Researcher: A proline in a target loop lies beside a helix bearing leucines and a tyrosine, and together they frame our site on the transcriptional regulatory protein CseB.

The target sequence is: MSLHLLLVDTDTDLLATLQRYLERAGYRVSTAESGPQCEEQIRECRPDVLVLEPALPDDWGIKLLKRYSDANAWISVPVVVLSRRSPKHFSIQIEPYHVKPISMSVLIESIEKMAHGSFLM

The starting minibinder, 65 residues long, is: LTAIEETEGNIDIMTIAYKHWIDGGKNSKDPKERAEYKNEEVPLYGQKIKDSKALLAELERKAAQ

The predicted pose of the binder on its target:
């Protein structure tokens, strides 16, 4: 019944903080600190939404976006981008894209929108 | 989340981002990135944190009525 979120970011303080408040809001939350860890977790249990920081080492952020947001992928996971960098840095058009910091209400709204399509209402 | 819990979460997230912007901006080798962090984000974070703390205090005061 509750949505499962996978948060991917190298900032472990941010991961712990987001996990705490999102779990309080009723979500199941897993975290990954790297691209390889993210892929391992997705293989173990596909999340309902991936919350992704694309600024990961070795271009893992772009690799993950191409792999999971492509409509033709074997495993397609809705993605919410939450990044310390503006979208200009990546030259990509991915929505939703949020630059840190984000309010909890905006983050949750984006998560719900992606998990349930364009509108929940 | 209650309004108080949401405001507390927002403060915590902004505080982490503020530390990250300071450290990232100060230590970046790209001068455009340093200028972007310093001139656009760091002053805005400070004010947003102050405003959110004021909102939290007001929400707590109203809850105590």
């Amino acid at each position: 019944m509750s949505l499962h979120l996978l948060l991917v970011d190298t900032d472990t303080d941010l991961l712990a903080t987001l996990q705490r408040y999102l779990e309080r809001a009723g979500y199941r939350v897993s975290t990954a600190e790297s691209g390889p860890q993210c892929e391992e977790q997705i293989r173990e249990c596909r999340p309902d939404v991936l919350v992704l920081e694309p600024a990961l080492p070795d271009d893992w952020g772009i690799k993950l976006l191409k792999r999971y947001s492509d409509a033709n992928a074997w495993i397609s996971v809705p993605v919410v981008v939450l990044s310390r960098r503006s979208p200009k840095h990546f030259s990509i058009q991915i929505e939703p894209y949020h630059v840190k910091p984000i309010s909890m209400s905006v983050l949750i709204e984006s998560i719900e929108k992606m998990a349930h399509g364009s509108f929940l209402m | 989340l209650t309004a108080i819990e949401e405001t507390e979460g927002n403060i915590d997230i902004m505080t982490i981002a503020y530390k990250h912007w300071i450290d990232g901006g100060k230590n970046s080798k790209d001068p455009k990135e340093r200028a972007e962090y310093k001139n656009e984000e760091v002053p805005l974070y400070g004010q947003k944190i102050k405003d959110s703390k004021a909102l939290l205090a007001e929400l707590e005061r109203k809850a105590a009525q």

How does it sit?

Modeller: Mainly through its first helix, which runs past target Tyr21, Met104 and that proline, Pro101. All the structures and outcomes here are computed predictions, untested by experiment.

Researcher: Each variant is compared with the parent, the best design so far. What does p.Gly9Ile + p.Glu33Gln do to the starting binder?

Modeller: It is predicted to bind more weakly. Binder Gly9 lies just against target Tyr21 and Met104, and Glu33 forms a salt bridge with target Arg85. The variant has no reliable placement, so crowding by isoleucine and loss of the charge pair are both possible causes.

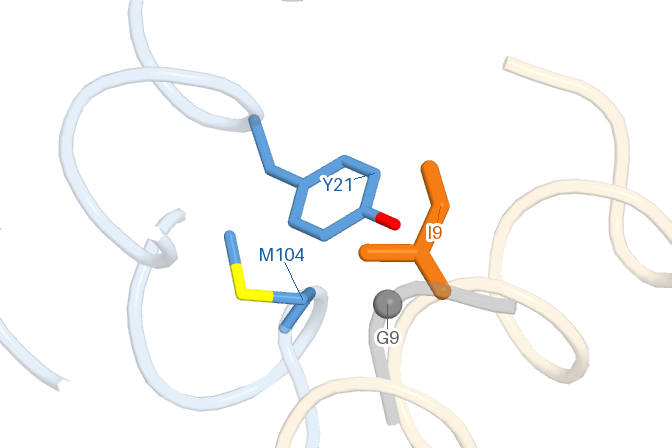
p.Gly9Ile near target Tyr21 and Met104, with the old side chain gray, the new one orange and target residues blue. The close-ups each come from a single predicted structure, whose polar contacts are dashed; only those that persist from model to model count as bonds in the text.

Researcher: And p.Gly9Leu + p.Trp21Asp?

Modeller: Again the prediction is weaker binding, with no dependable pose. Glycine may leave room that leucine overfills, but aspartate also removes the binder ring that rests against target Arg84.

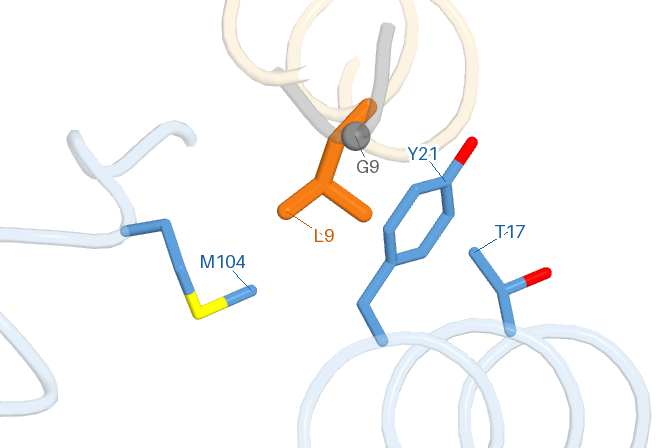
p.Gly9Leu beside target Thr17, Tyr21 and Met104.

Researcher: What about p.Glu33Gln + p.Tyr37Asn, on the second helix?

Modeller: Predicted binding is about unchanged, so the parent stays. The salt bridge and hydrogen bond to target Arg85 both go: Gln33 only grazes target Arg84, and Asn37 makes no lasting contact. Those links seem dispensable, which points to Ile9 as the earlier problem.

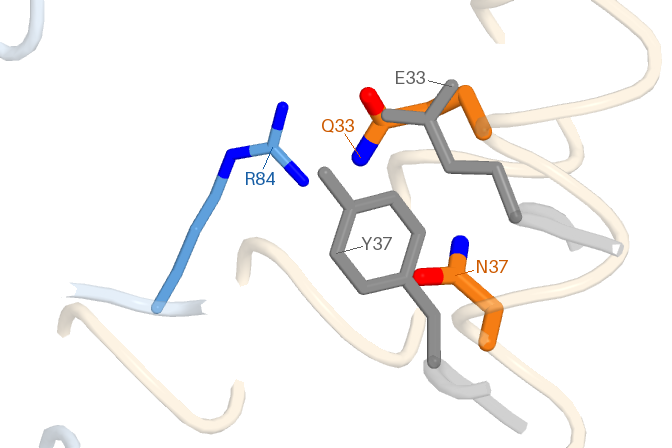
p.Glu33Gln + p.Tyr37Asn near target Arg84, with the old binder laid onto the new pose.

Researcher: How does p.Glu5Tyr + p.Glu6Ala fare?

Modeller: It is predicted to bind more weakly. In the parent, Glu5 pairs with target Arg24, and Glu6 hydrogen-bonds to target Ser105, including its backbone. Both carboxylates go together and the pose becomes uncertain, so neither mutation can be singled out.

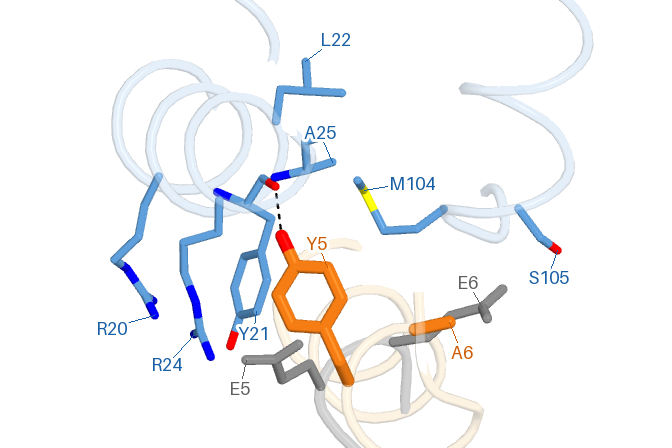
p.Glu5Tyr + p.Glu6Ala near target Tyr21, Arg24, Met104 and Ser105.

Researcher: And p.Glu6Asp + p.Ala17Trp?

Modeller: Weaker binding is expected, with no settled placement. Aspartate may fall short of target Ser105. Binder Ala17 sits directly against target Pro101, where tryptophan may be too large to fit.

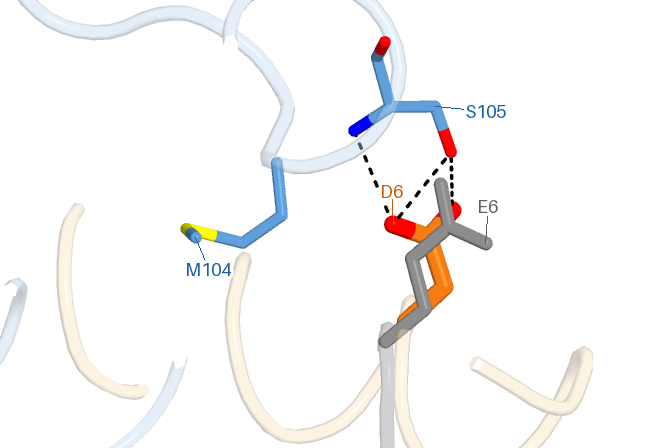
p.Glu6Asp beside target Met104 and Ser105.

Researcher: What happens with p.Glu6His + p.Ile16Val?

Modeller: This variant is predicted to bind more tightly and becomes the parent. His6 gives up the hydrogen bonds to target Ser105 but lies against it and Met104. Val16 keeps target Asp13 and Leu14 while losing Thr17, and binder Trp21 gains contact with target Pro101. The new packing may outweigh the losses.

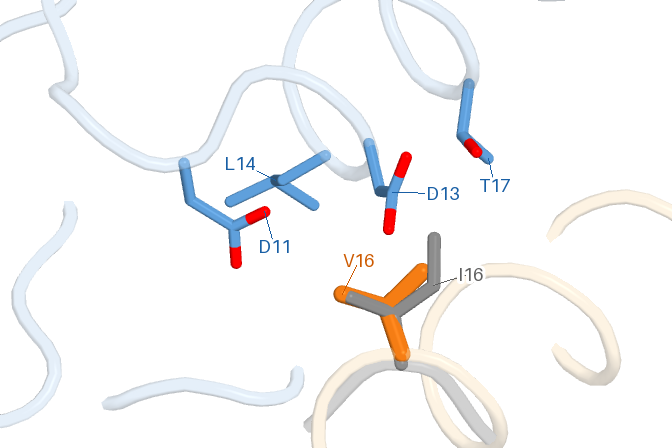
p.Ile16Val among target Asp11, Asp13, Leu14 and Thr17.

Researcher: How about p.Asp12Ile + p.Met14Gln + p.Val16Ala?

Modeller: It is predicted to bind far more weakly. The parent's Asp12 forms a salt bridge with target Arg20 and a hydrogen bond with Tyr21, and isoleucine can do neither. The other mutations put a polar group by target Pro101 and shrink the side chain by target Leu14. Without a credible pose, these costs cannot be separated.

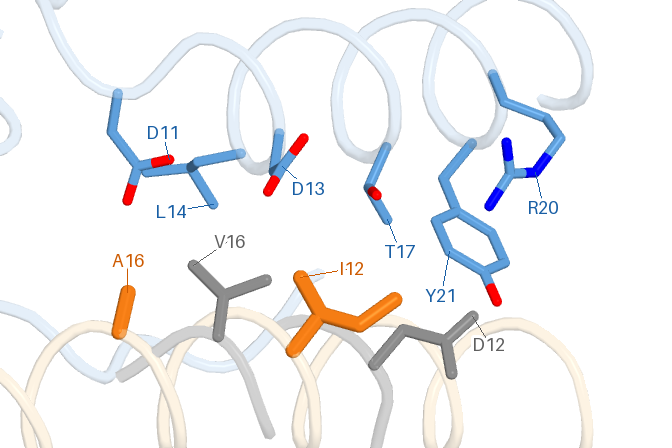
p.Asp12Ile + p.Val16Ala near target Asp13, Leu14, Arg20 and Tyr21.

Researcher: And p.His6Glu + p.His20Gln + p.Glu60Lys?

Modeller: The prediction is weaker binding. Glu6 only brushes target Met104 and Ser105. Gln20 still touches target Asp11, but its hydrogen bond moves to target Lys100, while position 60 stays out of contact. The binder shifts, gaining contacts such as a salt bridge from its Glu36 to target Arg85, but its Ile13 and Trp21 leave target Pro101. That lost packing may be the cost.

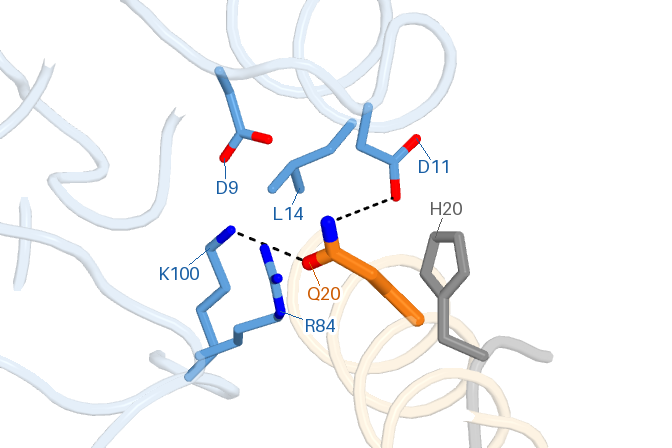
p.His20Gln near target Asp11, Arg84 and Lys100.

Researcher: What does p.Asp12Ser + p.His20Phe do?

Modeller: It is predicted to bind much more weakly, and its placement is unclear. Serine lacks the charge to pair with target Arg20, and phenylalanine cannot reproduce the hydrogen bond from binder His20 to target Asp11. Either loss could matter.

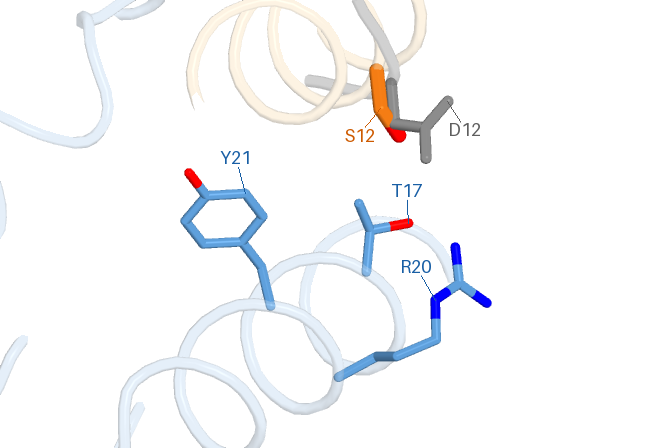
p.Asp12Ser beside target Thr17, Arg20 and Tyr21.

Researcher: And p.Val16Ile + p.Glu40Val?

Modeller: Tighter binding is predicted, making this the parent. Isoleucine's extra carbon regains target Thr17 alongside Asp13 and Leu14, though binder His20 loses its packing against target Asp11. Fuller packing at 16 is a plausible reason, but Val40, which has no lasting target contact, could contribute indirectly.

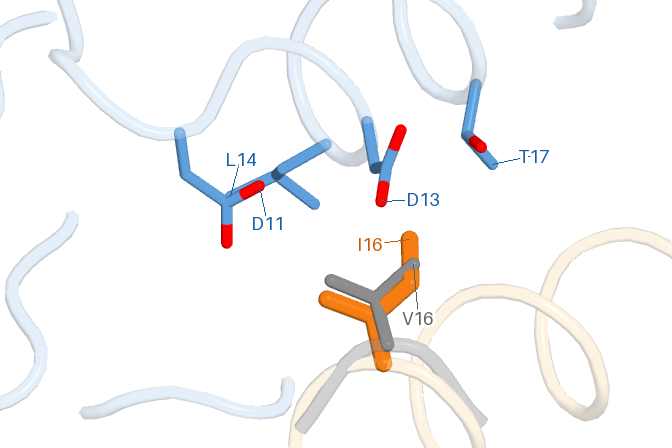
p.Val16Ile among target Asp11, Asp13, Leu14 and Thr17.

Researcher: What about p.Leu1Met + p.Asp12Glu?

Modeller: It is predicted to bind far more weakly, with no trustworthy pose. Binder Leu1 rests on target Arg24, Ala25 and Met104, and methionine is similarly hydrophobic. Glutamate keeps the charge at 12 but is longer, which may spoil the reach to target Arg20 and Tyr21. That is an inference, since Met1 comes with it.

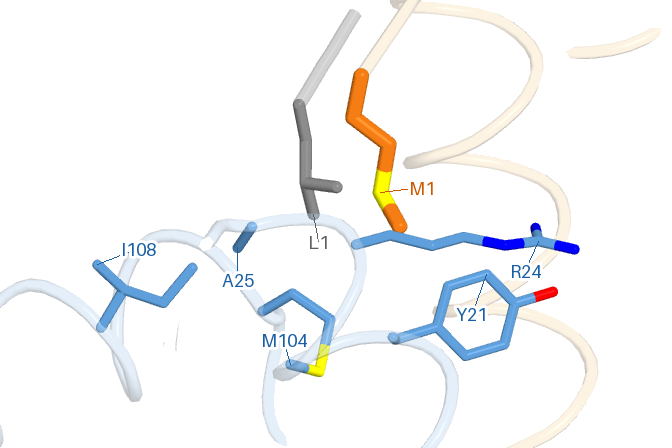
p.Leu1Met near target Arg24, Ala25, Met104 and Ile108.

Researcher: How does p.His6Glu + p.Trp21Tyr + p.Glu41Leu compare?

Modeller: It is predicted to bind more tightly and is carried forward. The contacts do not explain why. Glu6 has only a light touch on target Met104 and Ser105, the smaller Tyr21 of the binder just skims target Lys100 and Pro101, and position 41 has no stable contact before or after.

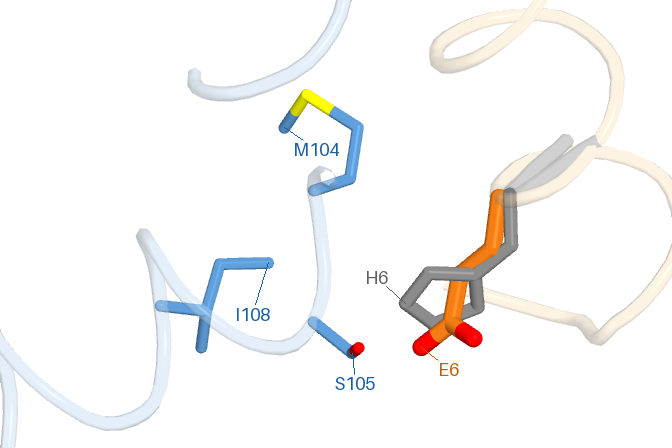
p.His6Glu near target Met104, Ser105 and Ile108.

Researcher: And p.Glu5Met + p.His20Gln + p.Gly24Lys + p.Lys62Arg?

Modeller: Predicted binding is tighter, so this becomes the parent. Met5 lies along target Arg24, as Glu5 does in the preceding parent, and may suit the arginine's hydrocarbon stem. Gln20 keeps the hydrogen bond to target Asp11. However, Lys24 brings a positive charge near target Arg84, binder Leu1 loses target Arg24, and Arg62 stays out of contact. No single mutation clearly accounts for the gain.

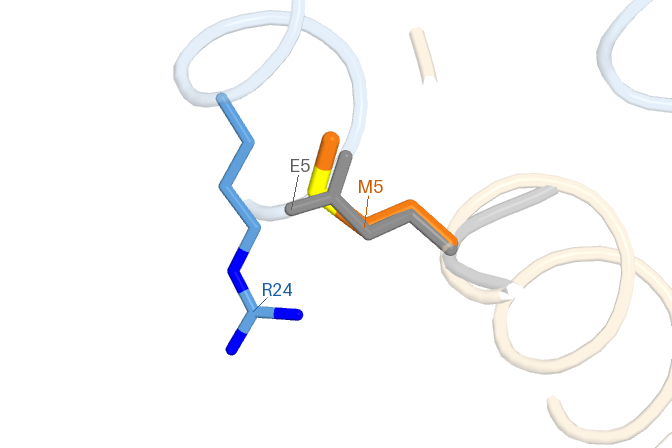
p.Glu5Met beside target Arg24.

Researcher: What happens with p.Met5Gln + p.Ile13His?

Modeller: Far weaker binding is predicted, with no reliable placement. Binder Ile13 nestles among target Leu18, Pro101 and Met104, a hydrophobic patch likely to suit a polar ring poorly. Glutamine also changes the surface offered to target Arg24, so histidine is only the likelier cause.

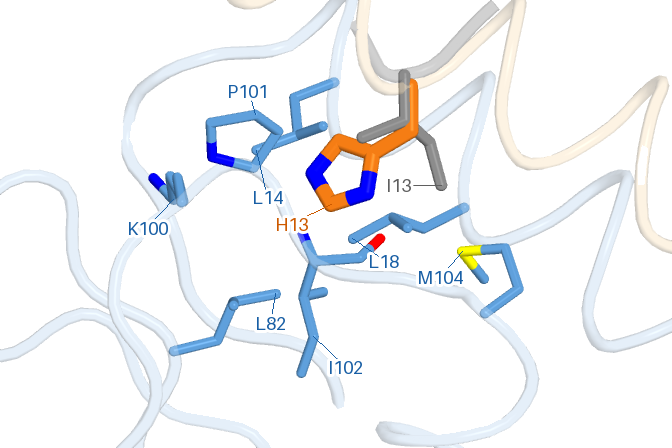
p.Ile13His among target Leu14, Leu18, Pro101 and Met104.

Researcher: And p.Asp12Glu + p.Ile16Phe + p.Tyr45Phe?

Modeller: This is predicted to bind far more weakly, and no clear pose emerges. Glutamate again lengthens the link to target Arg20 and Tyr21. Phe16 may crowd target Asp13, Leu14 and Thr17, while Phe45 removes the hydroxyl from a ring resting on target Pro101.

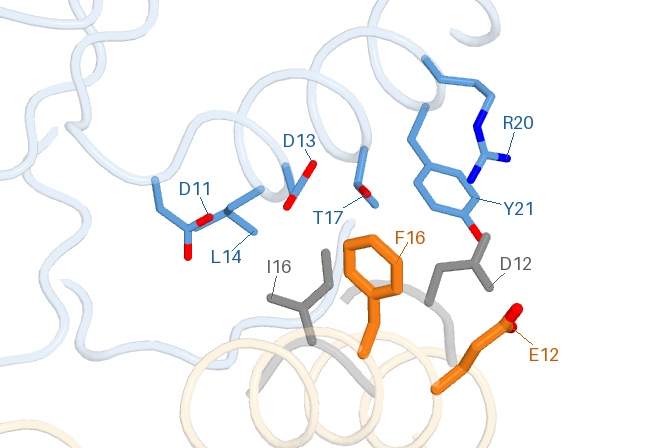
p.Ile16Phe + p.Asp12Glu near target Leu14, Thr17, Arg20 and Tyr21.

Researcher: What about p.Leu1Phe + p.Glu6Ala + p.Ile16Met?

Modeller: It is predicted to bind more weakly. Phe1 spreads from target Ala25 to Tyr21, Arg24, Met104 and Ile108. Ala6 loses the faint contact with target Ser105, and Met16 touches the same residues as isoleucine. The contacts leave the decline unexplained, though methionine's flexibility may carry a cost.

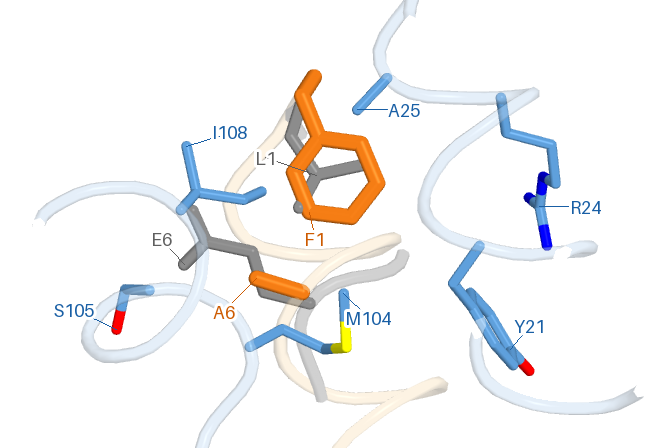
p.Leu1Phe + p.Glu6Ala near target Tyr21, Arg24, Met104, Ser105 and Ile108.

Researcher: Which design is best overall?

Modeller: The current parent, which is predicted to bind far more tightly than the start, with a confidently modelled interface. It carries p.Glu5Met + p.His20Gln + p.Trp21Tyr + p.Gly24Lys + p.Glu40Val + p.Glu41Leu + p.Lys62Arg, with positions 6 and 16 back to their starting residues.

Its sequence is: LTAIMETEGNIDIMTIAYKQYIDKGKNSKDPKERAEYKNVLVPLYGQKIKDSKALLAELERRAAQ

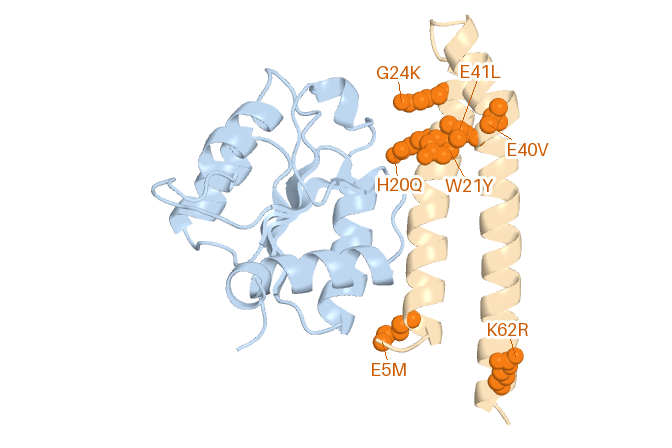
The final complex, with the target pale blue, the binder pale orange and side chains that differ from the start as orange spheres.

Researcher: So what does this target want from a binder?

Modeller: The predictions favor a helix with a snug hydrophobic center. Binder Ile13 meets target Leu18, Pro101 and Met104, while Met14, a small Ala17 and the second helix's Tyr45 surround the proline. A branched aliphatic residue at 16, isoleucine in the best design, covers target Asp13, Leu14 and Thr17.

Around that center they favor well-placed polar groups: Asp12 for target Arg20 and Tyr21, Asn10 for the backbone of target Met104, and glutamine or histidine at 20 for target Asp11. Every variant replacing Asp12, even with glutamate, is predicted to bind far more weakly. The edges look more forgiving, with methionine suiting target Arg24 and the links to target Arg85 apparently optional.

The predictions argue against bulk at binder positions 9 and 17, an aromatic ring at 16, a polar residue at 13 and any replacement of Asp12. Each warning remains an inference, because those mutations always come with others.